The starting design is a nanobody directed at 3-deoxy-D-manno-octulosonate 8-phosphate phosphatase from a TACK group archaeon. All structures here are computed, and each mutation's effect is inferred from the modelled interface, not measured.

Target sequence: MPVWAAEGLGGSSLSVVVAFDVDGTLEVGDPKGPIKLEEVKRLKEAGFTVGIVGAKEKVEGLLRGLDFYMEGDPFKEKNLKELMRRYRPKLAIYVADRPSDREAALKAGFCYVKPDDFKLGDL

Starting nanobody: QVQLQESGGGLVQAGGSLRLSCAASGITIRRKFLAWYRQTPGKQRERIAIIVFGGIAAYVDSVKGRFTISRDDAKNTMYLQMNSLIPEDTAVYYCNLAIIRGGELLSFWGRGTQVTVSS

Modelled complex:
Amino acid sequence: MPVWAAEGLGGSSLSVVVAFDVDGTLEVGDPKGPIKLEEVKRLKEAGFTVGIVGAKEKVEGLLRGLDFYMEGDPFKEKNLKELMRRYRPKLAIYVADRPSDREAALKAGFCYVKPDDFKLGDL
Amino acid sequence: QVQLQESGGGLVQAGGSLRLSCAASGITIRRKFLAWYRQTPGKQRERIAIIVFGGIAAYVDSVKGRFTISRDDAKNTMYLQMNSLIPEDTAVYYCNLAIIRGGELLSFWGRGTQVTVSS
Repeated sequence: MPVWAAEGLGGSSLSVVVAFDVDGTLEVGDPKGPIKLEEVKRLKEAGFTVGIVGAKEKVEGLLRGLDFYMEGDPFKEKNLKELMRRYRPKLAIYVADRPSDREAALKAGFCYVKPDDFKLGDL
Repeated sequence: QVQLQESGGGLVQAGGSLRLSCAASGITIRRKFLAWYRQTPGKQRERIAIIVFGGIAAYVDSVKGRFTISRDDAKNTMYLQMNSLIPEDTAVYYCNLAIIRGGELLSFWGRGTQVTVSS
């Protein structure tokens, strides 16, 4: 298995946590976002700690393959803080589309990435 | 063939600055995972700075606030700006590019550039 994402900074093994919203973020969301479920799975395969902080209904089939699921609004800030406590990651990123999502992420100690800025890219 | 080529290393006095460059060919750096590593004799290579998706960068504590990783997608080149250098920064510095392809991580390395910081 690749170790790049699981390799810590400074030679220590540290987790990198990536949480995704669903609506406005994933292709299955309503509104539809630009990120395919396969990209989320590829990120986990690369060694990231990956899960959902958002609505559950459209991603139930994906959850078994992920590291975590936590409820979205109105609990986003609370649940992102819980992820920091649980994983103590060196880097934590919330991918979501609204200004309130950015605010929740920053208050929880997460970096924030808009869905259009999340592209893994191949060659 | 994918190639990474570092430049900008050399000898510098403590307190000085250097800017390392890593030019990529055979692959675009856009949207790739980018890193700088360094290695001192007798020690394992350590990852000191990364850029991941969305332009998010992270650093080891020993360089945070002094070093800045960046990229210029138009020039297909990544950089490490190193300020306030100290003798402990003396090492061979390597650039690294990683991609996720079919669920596998593929990693490409430069050959390294020496940085020597004198007191």

Both chains are numbered sequentially, with no antibody numbering scheme, and all mutations are in the binder. At the start, CDR2 residues Phe53 and Ile56 lie on a hydrophobic target surface that includes Val18, Leu43, Leu91, Ile93 and Phe118. CDR1 reaches the target's C-terminal tail, while CDR3 touches its helix at Arg42 and Ala46. Several binder residues surround target Trp4, and framework residues Tyr37 and Arg47 form hydrogen bonds with the same N-terminal stretch. Each mutant is built on, and compared with, the best design so far.

What does Ile56→Asn do in CDR2?

Prediction: The modelled interaction is about the same, so Ile56 stays. The polar asparagine still touches target Leu91 and Cys111 but loses Ile93 and Val113. The pose shifts, and binder Asp61 gains a salt bridge to target Lys90, which may help offset the lost packing.

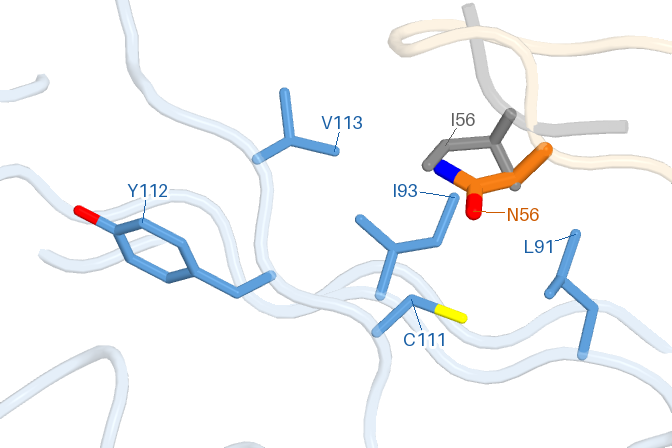
Ile56→Asn beside target Leu91, Ile93, Cys111 and Val113, with the old side chain gray, the new one orange and target residues blue. These views use one predicted model apiece and draw its polar contacts as dashes; only those that persist from model to model count as bonds in the text.

How does Arg31→Lys/Ala58→Gly fare?

Prediction: The effect is strongly negative, and the mutant has no reliable placement on the target. Arg31 in CDR1 lay against target Lys119, a like charge that lysine would not relieve. Ala58 only grazed target Leu9. Glycine could loosen CDR2, but these contacts do not explain the loss.

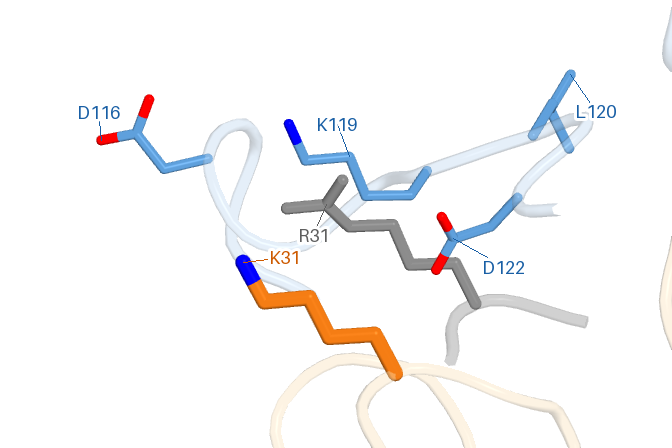
Arg31→Lys near target Asp116, Lys119, Leu120 and Asp122.

What follows from Gly102→Asp/Ser107→Thr in CDR3?

Prediction: The modelled interaction gets stronger, and both mutations are carried forward. Neither new residue steadily touches the target, so any effect is probably indirect. The pose shifts: binder Phe33 trades target Trp4 for Leu43, Tyr37 releases target Glu7, and Arg47 gains hydrogen bonds to the backbone of target Leu14 and Ala46.

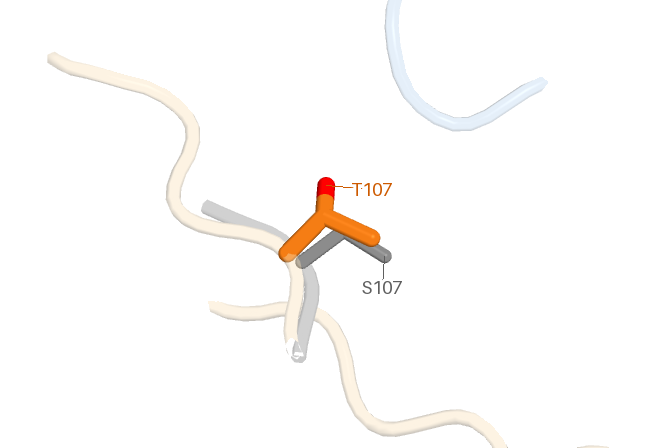
Ser107→Thr, with no target residue near enough to draw.

What about Thr28→Ile/Tyr59→Arg/Ala98→Asp, one mutation in each CDR?

Prediction: The modelled interaction is much weaker, with no trustworthy pose. Thr28 only brushed target Leu123, Tyr59 brushed target Leu14 and Lys90, and Ala98 had no steady contact. Arginine near Lys90 or a poorly accommodated aspartate could be costly, but the causes cannot be separated.

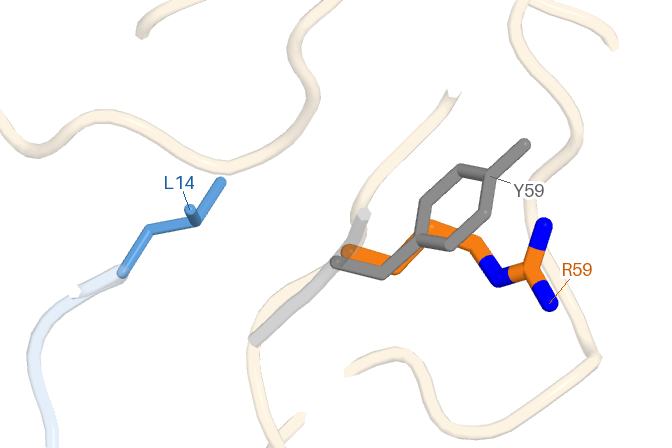
Tyr59→Arg near target Leu14.

How does the design respond to Thr28→Phe/Ile56→Val/Ile100→Val?

Prediction: A large negative effect leaves the pose uncertain. Thr28 was peripheral, whereas Ile56 lay on target Leu91 and Cys111. Ile100 in CDR3 nestled among target Glu39, Arg42, Leu43 and Leu120, forming backbone hydrogen bonds with Leu120 and Gly121. Shortening both isoleucines may leave gaps, though the bulky phenylalanine could also contribute.

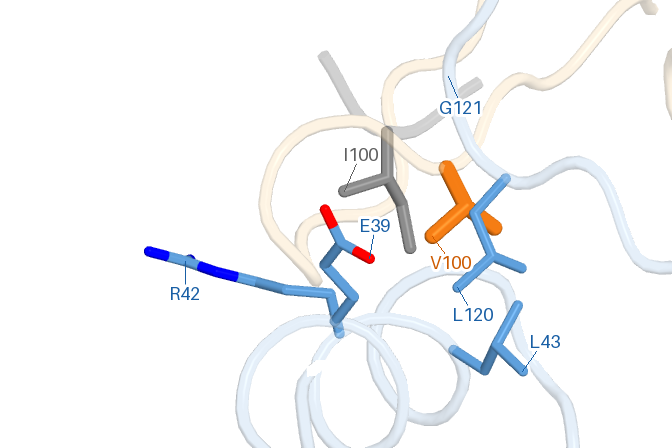
Ile100→Val among target Glu39, Arg42, Leu43, Leu120 and Gly121.

What happens with Lys32→Asn/Tyr59→Ser?

Prediction: The modelled interaction weakens sharply. Lys32 in CDR1 rested against target Asp122 and hydrogen-bonded to its backbone; the shorter asparagine bonds to the Gly121 backbone instead. Ser59, like the tyrosine, skims target Leu14 and Lys90. A long, positive side chain may suit the acidic tail better, but the tyrosine's loss could matter too.

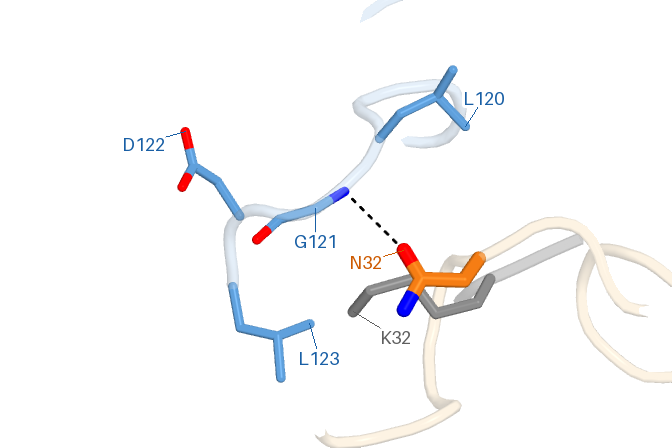
Lys32→Asn beside target Leu120, Gly121, Asp122 and Leu123.

What is the effect of Ile50→Val in CDR2?

Prediction: The effect is roughly neutral, and Ile50 is retained. Valine keeps the contact with target Leu14 but no longer reaches Phe48. Binder Val52 picks up Phe48, plausibly making up for the missing carbon.

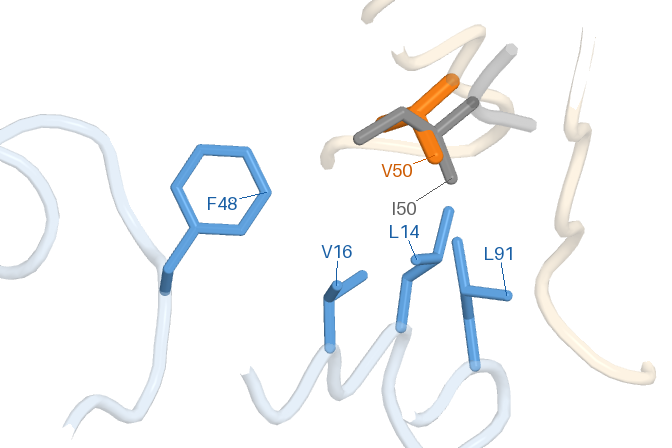
Ile50→Val near target Leu14, Val16, Phe48 and Leu91.

What does Gly103→Leu do in CDR3?

Prediction: The modelled interaction hardly changes, so glycine stays. The backbone hydrogen bond to target Arg42 survives, and leucine adds a contact with target Glu38. A hydrophobic side chain probably gains little against this charged surface.

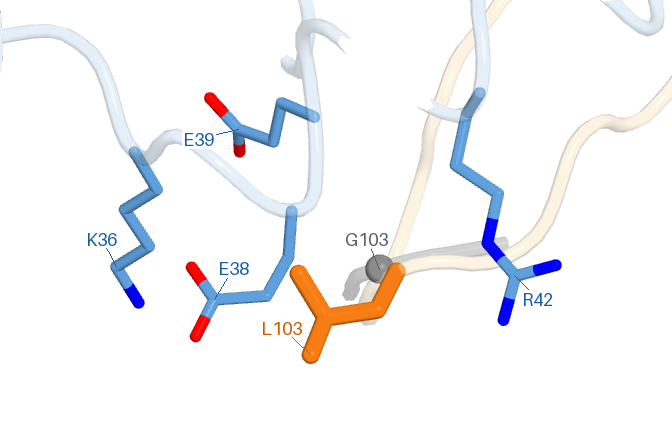
Gly103→Leu beside target Lys36, Glu38, Glu39 and Arg42.

How does Ile27→Thr/Phe33→Pro in CDR1 turn out?

Prediction: The effect is very negative, and no dependable pose emerges. Ile27 touched target Leu123, while Phe33 covered target Leu43, Phe48 and Phe118. Both mutations remove hydrophobic surface, and proline may also distort the backbone; either could be responsible.

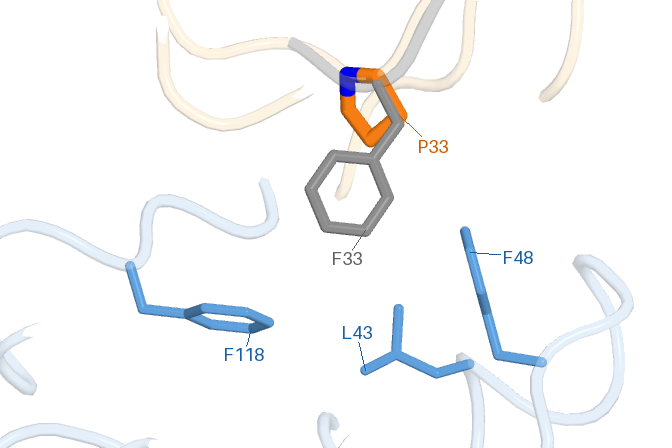
Phe33→Pro near target Leu43, Phe48 and Phe118.

What comes of Ile50→Phe?

Prediction: The modelled interaction becomes far weaker, and the binder cannot be placed with confidence. Ile50 fitted against target Leu14 and Phe48. Since valine is tolerated here, the likely problem is a rigid ring too large for the space.

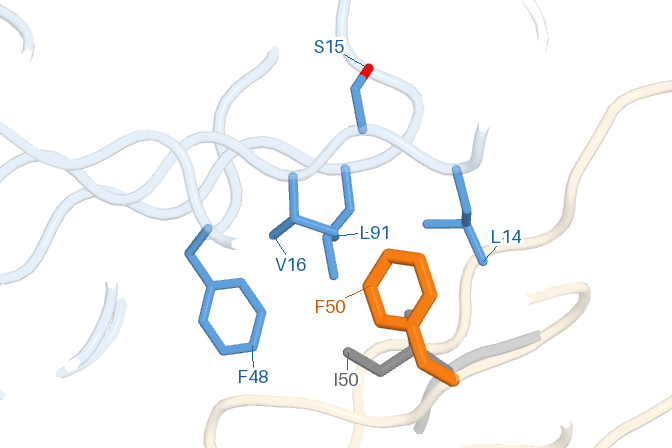
Ile50→Phe among target Leu14, Val16, Phe48 and Leu91.

What about Ala57→Thr in CDR2?

Prediction: The effect is positive, and Thr57 joins the best design so far. Neither residue makes steady contact with the target. Nearby, binder Phe53 gains target Ile93, while Ile50 loses target Phe48. Threonine may adjust how CDR2 sits, but the contacts offer no clear explanation.

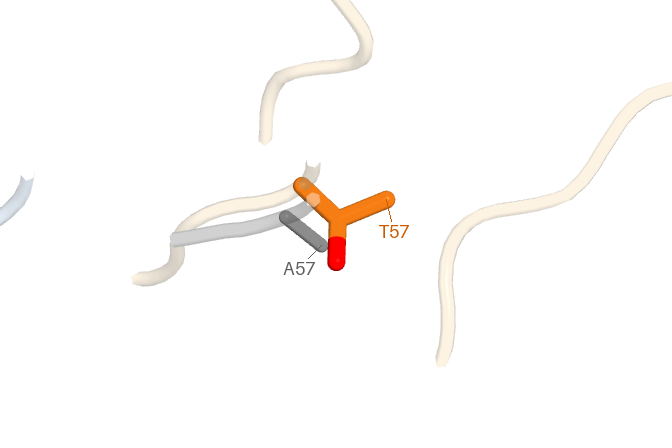
Ala57→Thr, with no target residue within drawing range.

How does Arg101→Ala/Leu105→Ile in CDR3 compare?

Prediction: It makes the modelled interaction much weaker. Arg101 grazed target Asp122, whereas alanine grazes Arg42. Leu105 lay on target Glu45 and Ala46, but isoleucine keeps only Ala46. The pose shifts, and binder Ile100 loses target Glu39. Both the lost positive charge and the altered branching could disturb the loop's fit.

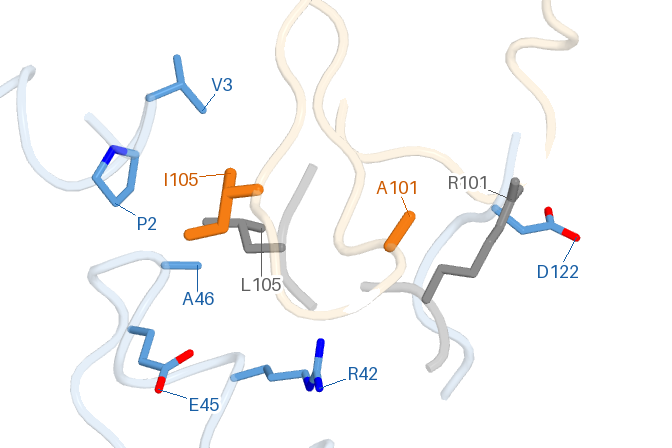
Arg101→Ala and Leu105→Ile near target Arg42, Glu45, Ala46 and Asp122.

What results from Ile29→Val/Phe33→Ile/Ile99→Phe?

Prediction: The modelled interaction strengthens, and all three mutations are kept. Position 29 has no steady contact before or after. Ile33 retains target Phe48 but gives up Leu43 and Leu120. In CDR3, Phe99 reaches target Gly121 and Leu123, where isoleucine made no lasting contact. Binder Ile50 and Phe53 gain target Phe48, and Phe53 also gains Leu120. A smaller residue 33 may let CDR2 settle while the new ring holds the tail, but no mutation earns the credit alone.

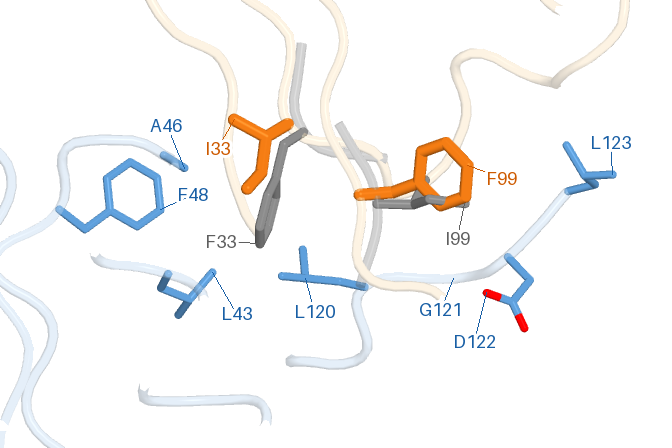
Phe33→Ile and Ile99→Phe near target Leu43, Phe48, Leu120, Gly121 and Leu123.

What happens with Arg31→Gly/Thr107→Asp?

Prediction: The effect is heavily negative. Arg31 brushed target residues 119 to 121, while glycine brushes Asp122. Asp107 forms a salt bridge with target Lys90 where threonine had no steady partner, but the binder now adopts a different pose. The new charge pair apparently cannot make up for the arrangement that is lost.

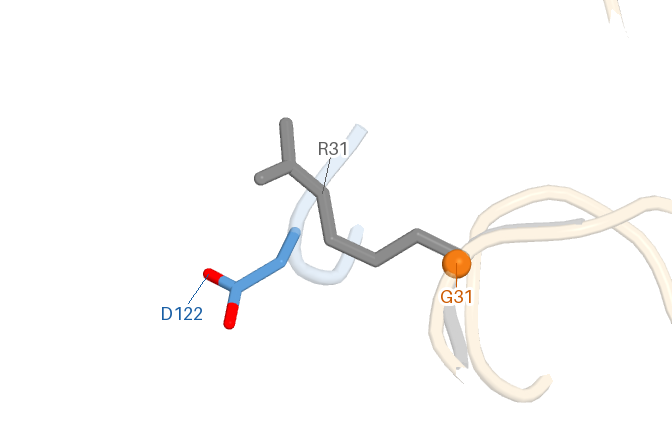
Arg31→Gly near target Asp122.

What does Val52→Met do in CDR2?

Prediction: The modelled interaction gets weaker. Methionine keeps valine's contact with target Phe48 and extends to Ile93, but neighbouring binder Phe53 loses target Val18, Phe48 and Ile93. The longer side chain seems to compete with the ring for the same hydrophobic surface.

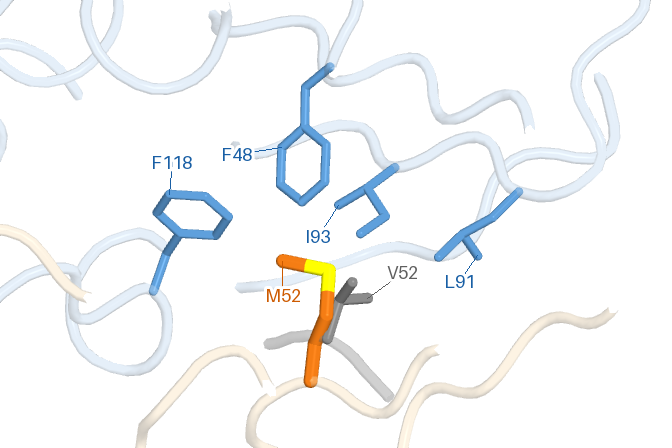
Val52→Met beside target Phe48, Leu91, Ile93 and Phe118.

How does Ile27→Met/Glu104→Trp fare?

Prediction: A large negative effect follows. Met27 loses isoleucine's contact with target Leu123. Glu104 in CDR3 lightly touched target Arg42, a complementary charge, whereas tryptophan grazes Leu14. The pose shifts, costing binder Ile100 its contact with target Leu43 and breaking hydrogen bonds from binder Arg47 to target Ala46 and Gly103 to target Glu39. Either mutation might trigger this.

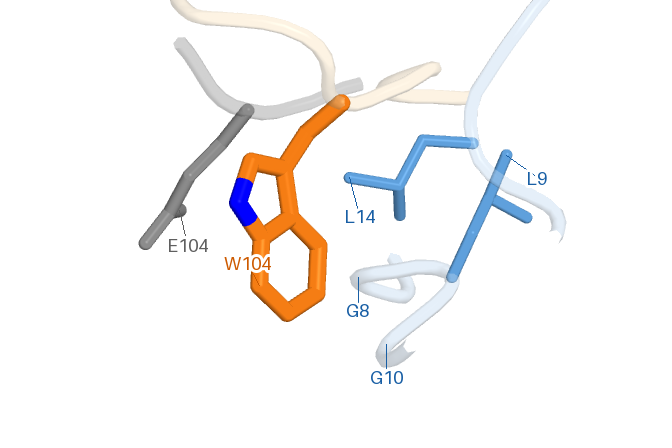
Glu104→Trp near target Gly8, Leu9, Gly10 and Leu14.

What is the effect of Ile33→Val in CDR1?

Prediction: The modelled interaction is far weaker. Valine still touches target Phe48 and adds Leu120. Yet binder Ile100 loses target Leu43, and the hydrogen bonds from binder Arg47 and Gly103 to target Ala46 and Glu39 disappear. Valine may be too small to keep its neighbours positioned against the helix.

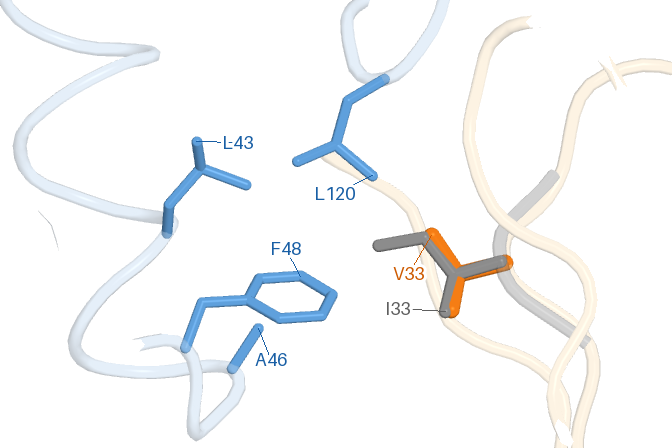
Ile33→Val near target Leu43, Ala46, Phe48 and Leu120.

The best design overall carries Ile29→Val/Phe33→Ile/Ala57→Thr/Ile99→Phe/Gly102→Asp/Ser107→Thr. Its interface is modelled with confidence, and its predicted interaction is much stronger than the starting design's.

Final nanobody: QVQLQESGGGLVQAGGSLRLSCAASGITVRRKILAWYRQTPGKQRERIAIIVFGGITAYVDSVKGRFTISRDDAKNTMYLQMNSLIPEDTAVYYCNLAFIRDGELLTFWGRGTQVTVSS

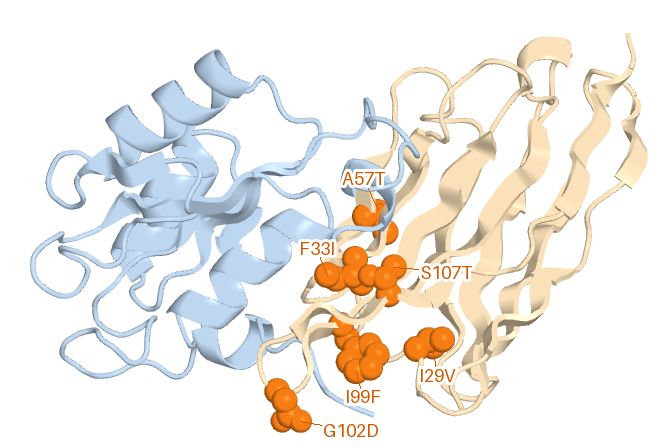
The final complex, with the target pale blue, the binder pale orange and side chains that differ from the start as orange spheres.

The predictions favor closely fitted hydrophobic side chains on the target surface around Leu43, Phe48, Ile93 and Leu120. Binder Phe53 spreads its ring across this patch, supported by isoleucine at 33, isoleucine or valine at 50, and compact valine at 52. Ile56 covers the side near target Leu91, though asparagine is tolerated there in the starting design. Binder Ile100 bridges the target's helix and tail, Leu105 lies on the helix, and Ile27 and Phe99 meet target Leu123, although these positions are never tested singly.

Around this core, the favored design keeps polar links: binder Lys32 and Arg47 hydrogen-bond to the target backbone, Asp61 pairs with target Lys90, and the Gly103 backbone holds target Glu39 and Arg42. Thr57 and the Asp102/Thr107 pair are favored without making steady contact. The predictions argue against phenylalanine at 50, methionine at 52 and valine at 33, and against any new contact that displaces the neighbouring residues already fitted to the target.